The starting design is a 63-residue minibinder that lays two helices against a mostly helical surface of its target, a DUF4913 domain-containing protein. Every structure and outcome here is computed, and none comes from a binding experiment.

Target sequence: MSGPALPMEEGEEPLRPINWNLLSPETAQIAWLDLNVWVNWLRNTYGLPPTVIPPLWHRHDELVWELSALHTHWLACYESDASPSAPMAWHRDFADARNRLREWVATSGTRLDRDRPTRTTTWPGDEPADIPEERVITNRDEDFARFVADDIADRARARQHARHATIQNRYQHGGEA

Starting binder sequence: MDEDELDAYINFLRRMIRALRKAKKDDDGDDDDDLEEALDIAEDSLDEIKRALKDEKKRKKKR

Co-folded model of the target and the binder:
């Protein structure tokens, strides 16, 4: 009785792009843990230096979006049904991604022993932004856990605000259904 | 998901739970409801992953 007739339910849902702006607290927690495991594997497998993948990459949106996209692309290229040539395409795209990551890391200035938050340009007429403070990196894994915990709490807060807005809308419209 | 991946998830979920409990203990304001929900999410995931690890060990014993 092996091999039920439910192929997507047995292994996987189809891969979908991850829009980090839209994740629920629960989905974000899973996405962070998955990405962290994969990025660590990638870093060790290919010997990537901190100028490509710095310890606090998770605190840099530009690196997170790049690495997340690279990860999803990797999963698609190594699916059991993928073309035998798909890994070659992934490695070509990986080479391009390494160059972009290096440029982002150089721009932010984050490095092995210190993290410098990504700076934004203040446009003429905007109020001056606070100067980002660098921080010494003492324990990357503890920083990641704390960062994800804060992110999940922030997403929970946003969900609560959306729920309250929906309830207010129903009262104003007199119970639409 | 293999046993090594499940162990990694458990380790980080435990770190997150510790960080959330410490933040909750230090909290003196409006963050408490958000921290509670985040803690619940992490604890539920830890329970699920522990069950998945137990099931994975059973599957390997039946080989």
């Amino acid at each position: 009785m092996s091999g039920p007739a439910l192929p997507m339910e047995e292994g996987e849902e189809p891969l979908r792009p991850i829009n980090w702006n839209l994740l629920s607290p629960e989905t974000a927690q899973i996405a962070w843990l998955d990405l962290n495991v994969w990025v660590n594997w990638l870093r060790n497998t290919y010997g990537l230096p901190p100028t490509v993948i710095p310890p606090l990459w998770h605190r840099h949106d530009e690196l997170v979006w790049e690495l997340s996209a690279l990860h999803t692309h990797w999963l698609a290229c190594y699916e059991s049904d993928a073309s035998p040539s798909a890994p070659m395409a992934w490695h070509r795209d990986f080479a391009d991604a390494r160059n972009r990551l290096r440029e982002w890391v150089a721009t932010s200035g984050t490095r092995l022993d210190r993290d410098r938050p990504t700076r934004t340009t203040t446009w003429p007429g905007d109020e001056p932004a606070d100067i980002p403070e660098e921080r010494v990196i003492t324990n990357r894994d503890e920083d990641f856990a704390r960062f994800v915990a804060d992110d999940i709490a922030d997403r929970a807060r946003a969900r609560q605000h959306a729920r309250h807005a929906t309830i207010q809308n129903r009262y104003q419209h007199g119970g639409e259904a | 998901m293999d046993e090594d991946e499940l162990d990694a998830y458990i380790n980080f979920l435990r770190r997150m739970i510790r960080a959330l409990r410490k933040a909750k203990k230090d909290d003196d304001g409006d963050d408490d409801d958000d921290l509670e929900e985040a803690l619940d999410i992490a604890e539920d995931s830890l329970d699920e992953i522990k069950r998945a690890l137990k099931d994975e060990k059973k599957r390997k014993k039946k080989r």

On the binder's first helix, Y9 and L13 lie against the target patch formed by Q29, L33, D34 and V37, while F12, R15, M16 and L20 follow the target helix from D141 to A149. On the second helix, binder D34, E37 and A38 meet the target between I152 and Q160, and binder I41 and S45 reach target P25, E26 and Q29. Both chains have a D34, so it matters which is meant. Each round makes a mutation in the template, the best design so far.

What happens when Y9Q puts a glutamine in place of the tyrosine on the first helix?

The mutant comes out behind the starting design in the prediction. Y9 rests against target L33, D34 and V37 and hydrogen-bonds to that aspartate. Glutamine keeps the hydrogen bond and the contacts with L33 and V37 but no longer packs against D34, while binder E5 gains contact with V37. Preserving the hydrogen bond is apparently not enough to match tyrosine in this template.

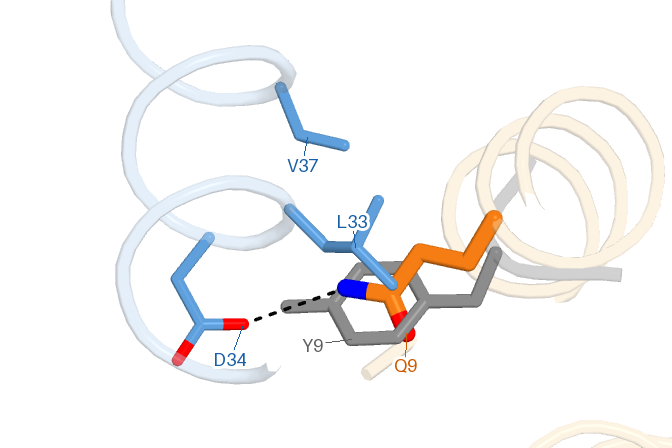
Y9Q is shown with the old side chain in gray, the new one in orange, and target L33, D34 and V37 in blue. Throughout, dashed lines are the polar contacts of just the one model drawn; only those that persist from model to model count as bonds in the text.

How does a flexible, nonpolar side chain fare at the same position, with Y9M?

It also falls behind in the prediction. Methionine keeps the packing against target L33, D34 and V37, and binder E5 again settles against V37, but the hydrogen bond to target D34 is gone. That loss may contribute here, though it cannot account for the glutamine result.

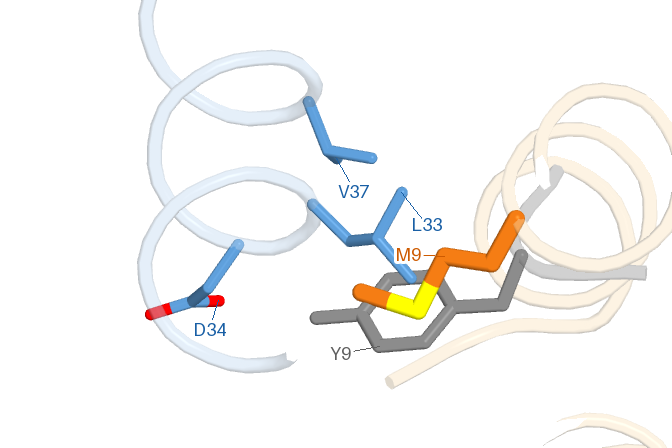
Y9M is shown beside target L33, D34 and V37.

What does D34V, which trades a charge for a small branched side chain on the binder's second helix, do to the design?

The prediction puts it ahead, and D34V becomes part of the template. The aspartate lies against target R157 and forms a salt bridge with it. Valine gives up the bridge, stays against R157 and adds target A153. An exposed salt bridge competes with water and often contributes little, so nonpolar contact with the alanine and the arginine's carbon chain is plausibly worth more.

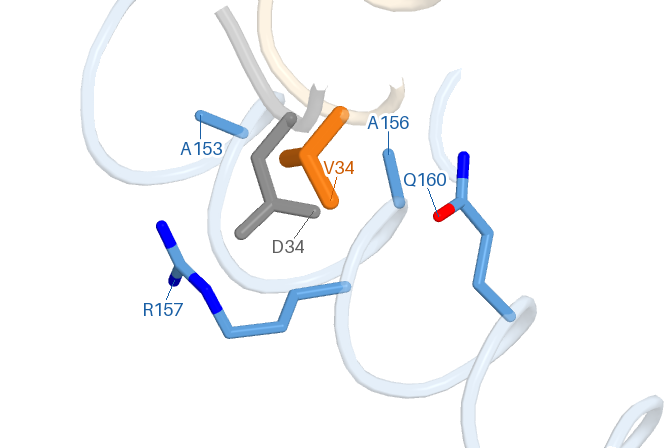
Binder mutation D34V is shown with target A153, A156, R157 and Q160.

Does E5M, near the start of the first helix, change the outlook?

The design comes out about level with the template, which keeps E5. Glutamate only grazes target V37, whereas methionine sits against it. A nonpolar side chain is a reasonable partner for valine, but this contact at the edge of the interface seems to count for little.

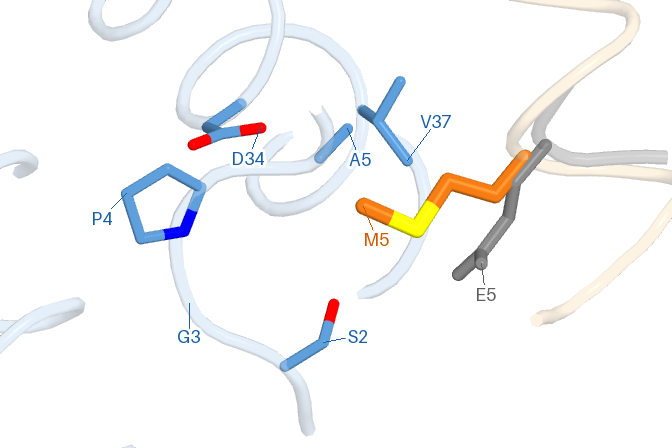
E5M is shown with target S2, G3, P4, A5, D34 and V37.

Where does M16Q, a polar replacement of similar length in the first helix, leave the design?

It lands behind the template in the prediction. M16 nestles among target Q29, A145, V148 and A149. Glutamine hydrogen-bonds to Q29 and still touches A149, but lets go of A145 and V148. Nearby, binder S45 loses its hydrogen bond to Q29 as binder I41 gains contact with that residue. The likely cost is an amide in a largely nonpolar site, with a new hydrogen bond that merely replaces an old one.

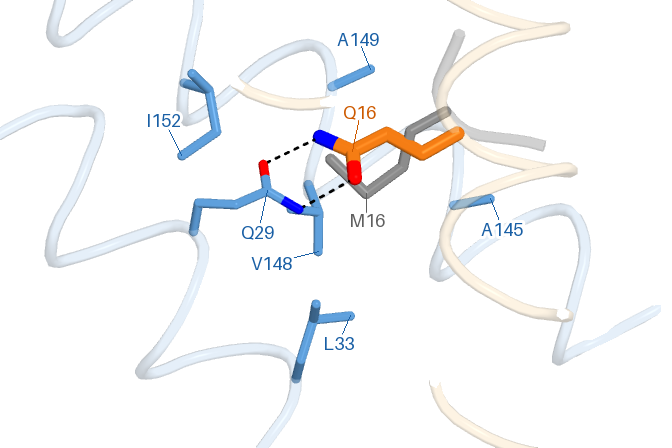
M16Q is shown among target Q29, L33, A145, V148, A149 and I152.

What comes of E5D, which keeps the negative charge on a shorter side chain?

The prediction is essentially unchanged, and the mutation is not kept. Aspartate rests against target V37, which glutamate only brushes. As with methionine, closer contact with this valine brings no clear benefit.

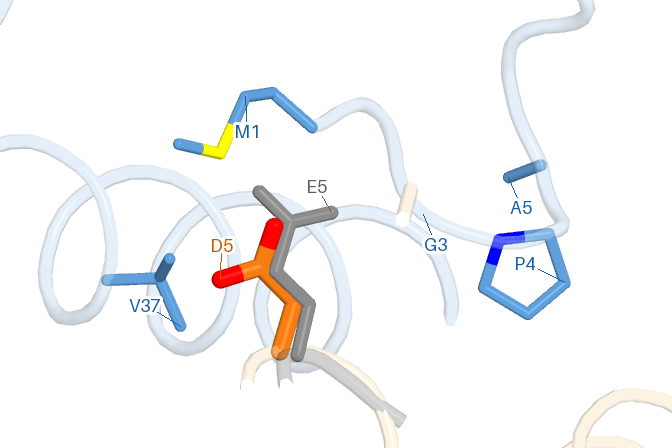
E5D is shown with target M1, G3, P4, A5 and V37.

How does the design respond to D33Y, an aromatic ring near the start of the second helix?

This mutant trails the template in the prediction. D33 has a backbone hydrogen bond with target Q160, while tyrosine makes only glancing contact there. Binder E37 loses its own hydrogen bond to Q160 as well. The bulky ring may disturb the local geometry that lets both positions engage the glutamine.

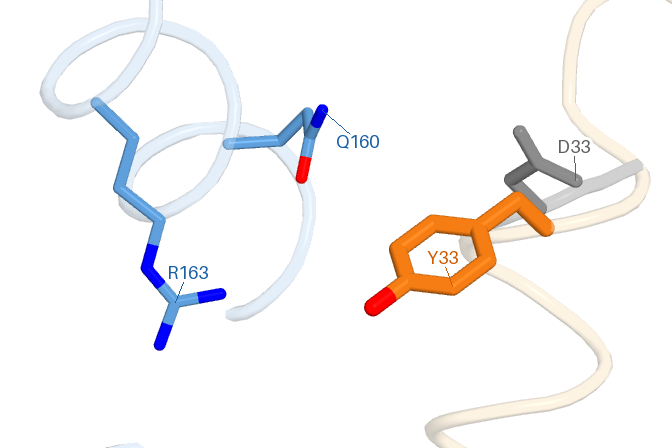
D33Y is shown near target Q160 and R163.

What is the effect of E5Q, which removes the charge but keeps the length?

It finishes roughly even with the template, so E5 stays. Glutamine turns a faint touch on target V37 into steady contact. Nonpolar, acidic and neutral polar replacements have now all done this with little effect, which suggests that position 5 carries little of the interface.

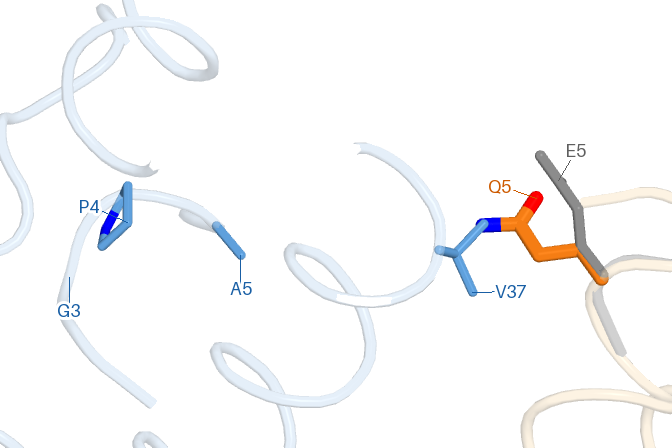
E5Q is shown with target G3, P4, A5 and V37.

What follows when E37D shortens an acidic side chain on the second helix?

The design comes out behind in the prediction. E37 lies against target A156, forms a salt bridge with R159 and hydrogen-bonds to Q160, although it also sits near the like charge of target E26. Aspartate avoids E26 but retains only the salt bridge. Glutamate's extra methylene group seems to supply the reach for A156 and Q160, and that appears to outweigh the repulsion.

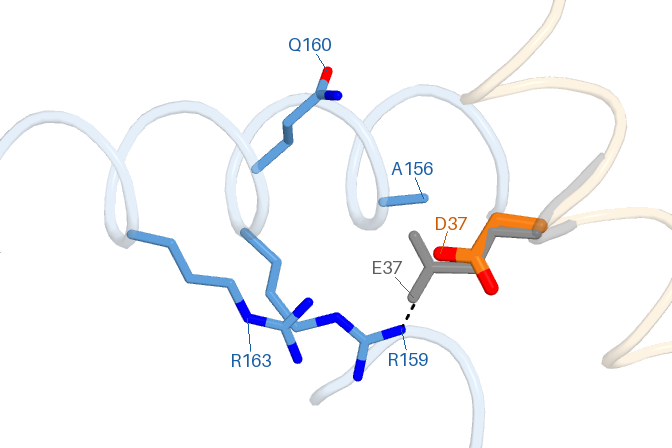
E37D is shown with target A156, R159, Q160 and R163.

How does A19G, which removes a methyl group from the first helix, compare with the template?

The prediction places it behind. Alanine lightly touches target R146 and A149, and glycine has no lasting contact with the target. Because the lost contact is so slight, part of the cost may come from glycine's flexibility, which tends to destabilize a helix.

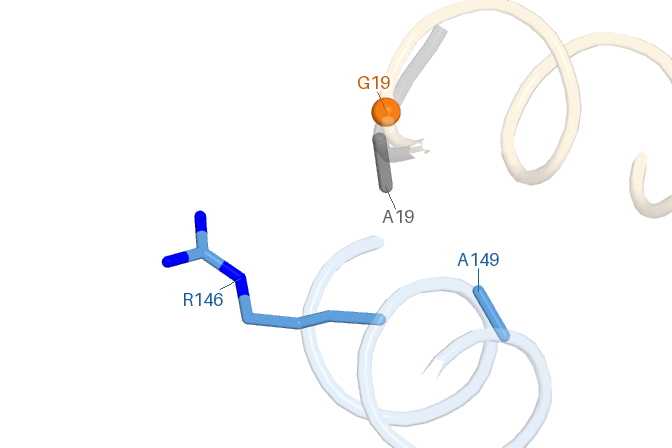
A19G is shown opposite target R146 and A149.

Does L20M, one nonpolar side chain for another on the first helix, make a difference?

There is little to choose between them in the prediction, and the template keeps leucine. L20 contacts target A149, and methionine touches both A149 and I152. Its longer reach may be offset by the cost of holding a more flexible chain still.

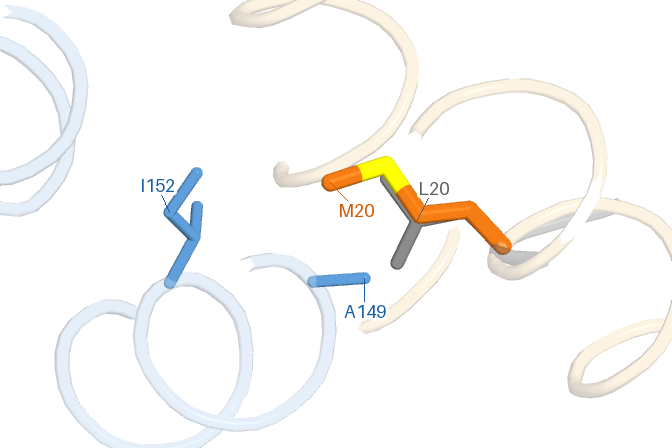
L20M is shown with target A149 and I152.

What does Y9N, a short amide in place of the ring, do in the template carrying D34V?

It comes out about level and is not adopted. Tyrosine contacts target L33, D34 and V37, with a hydrogen bond to the aspartate, whereas asparagine touches only L33. The contacts do not explain why this loss is tolerated when the smaller losses from Y9Q and Y9M set the starting design back.

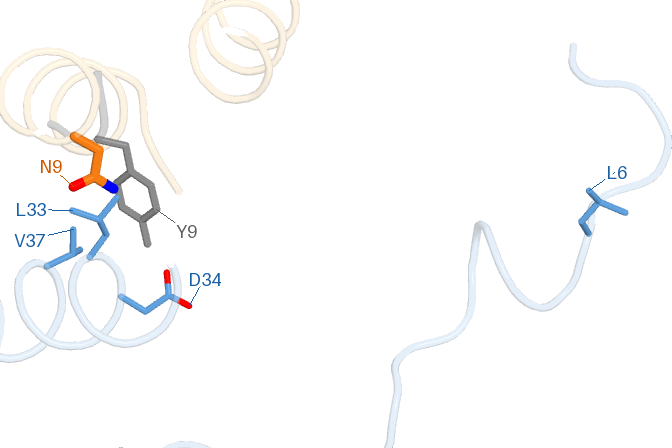
Y9N is shown with target L6, L33, D34 and V37.

How does A19I, a larger branched side chain on the first helix, turn out?

It moves ahead in the prediction and is carried forward, making the template D34V+A19I. Where alanine only skims target R146 and A149, isoleucine packs against A145 and R146. It probably fills space between the helices, meeting the target alanine and the nonpolar stem of the arginine. The order of glycine, alanine and isoleucine fits a site that rewards added nonpolar surface.

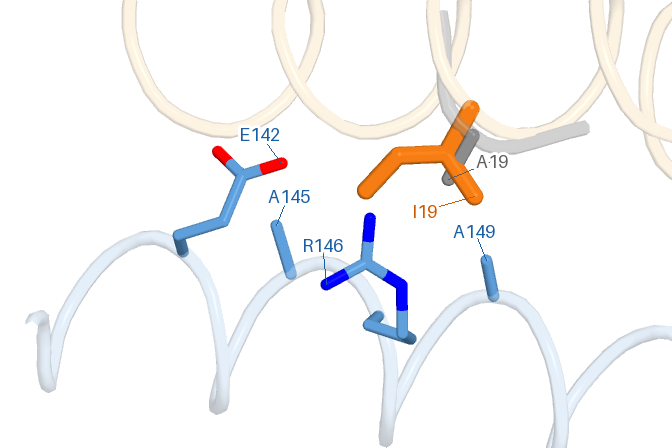
A19I is shown with target E142, A145, R146 and A149.

What results from A42T, which adds a hydroxyl group on the second helix?

The design neither gains nor loses appreciable ground, so A42 remains. Alanine scarcely reaches target Q29, and threonine hydrogen-bonds to it. Polar groups give up bonds to water when they pair with each other, which may leave little net gain.

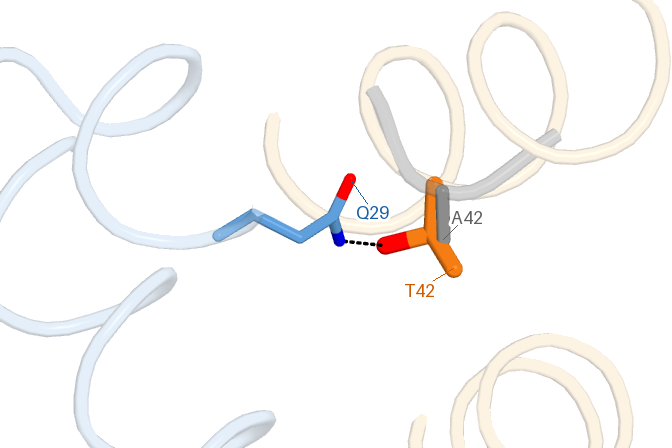
A42T is shown beside target Q29.

Where does the design stand after E37R reverses a charge on the second helix?

It drops behind the template in the prediction. Glutamate's packing against target A156, salt bridge to R159 and hydrogen bond to Q160 all disappear. The unfavorable pairing with target E26 goes too, but arginine now sits near the positive charges of target R159 and R163. Together with E37D, this suggests that the position needs both negative charge and sufficient length.

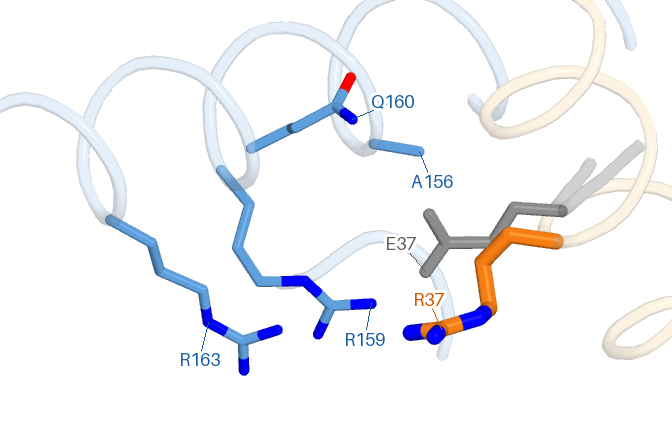
E37R is shown with target A156, R159, Q160 and R163.

How does Y9M fare when the template is D34V+A19I?

This time it runs about even with the template, which keeps its tyrosine. Both side chains rest on target L33 and V37. Methionine loses the hydrogen bond to target D34, while binder I41 gains a backbone hydrogen bond with target Q29. That bond or the carried mutations might cushion the loss, but neither is tested separately. A mutation's predicted effect can evidently differ from one template to another.

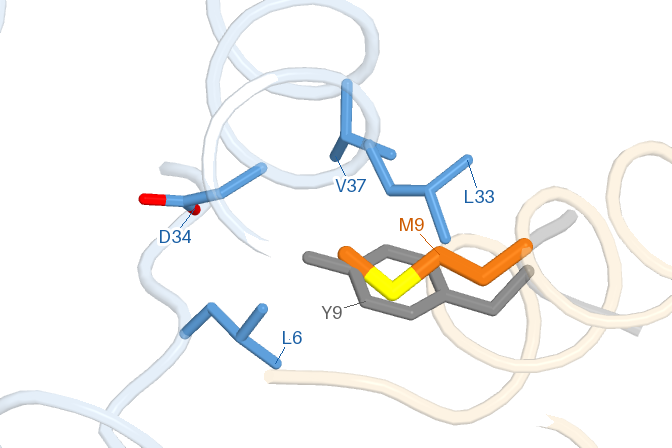
Y9M is shown with target L6, L33, D34 and V37.

What happens when R15I exchanges a long, charged side chain on the first helix for a nonpolar one?

The prediction hardly moves, and R15 is retained. Arginine lies along target D141 and A145 and forms a salt bridge with E142, while isoleucine keeps only the contact with A145. The salt bridge thus seems dispensable, perhaps because water competes for both charges.

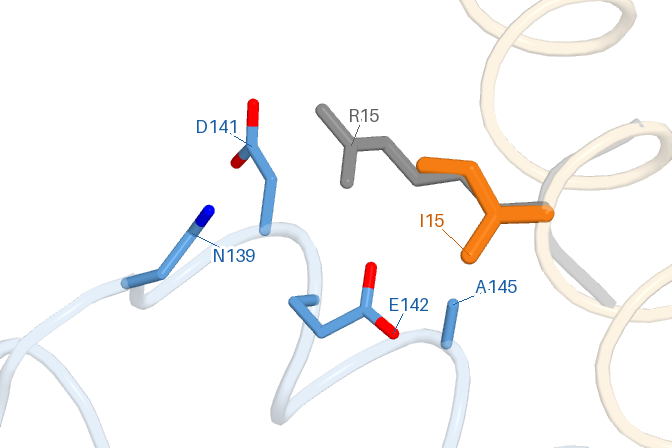
R15I is shown with target N139, D141, E142 and A145.

The best design overall is D34V+A19I, which comes out ahead of the starting design and has an interface that is modelled with confidence. Its model also shows salt bridges from binder R18 to target E142 and from binder D31, in the loop, to target R157, though no round tests their value.

Final binder sequence: MDEDELDAYINFLRRMIRILRKAKKDDDGDDDDVLEEALDIAEDSLDEIKRALKDEKKRKKKR

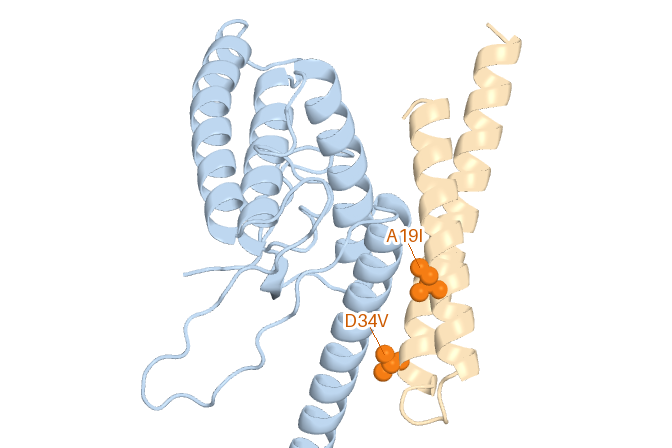
The whole final complex is shown with the target in pale blue, the binder in pale orange, and the side chains of D34V+A19I as orange spheres.

Against this target, the predictions favor nonpolar side chains along the alanine-rich helical face that runs from target A145 to R157. Isoleucine at binder position 19 and valine at 34 each improve the design, methionine is preferred to glutamine at 16, and either leucine or methionine serves at 20. The clearest polar preference is for glutamate at binder position 37, which has the charge for target R159 and the length for A156 and Q160. Binder F12, L13, A38, I41 and S45 also line the interface, but their preferences are untested.

Nothing tried surpasses tyrosine at binder position 9, although asparagine and methionine roughly match it in later templates. Positions 5, 15 and 42 tolerate the replacements tried without benefit, so an extra contact or hydrogen bond does not by itself mean stronger predicted binding. The changes to avoid in the binder, as far as the predictions go, are a polar amide at 16, glycine at 19, a bulky ring at 33, and a shortened or positively charged side chain at 37.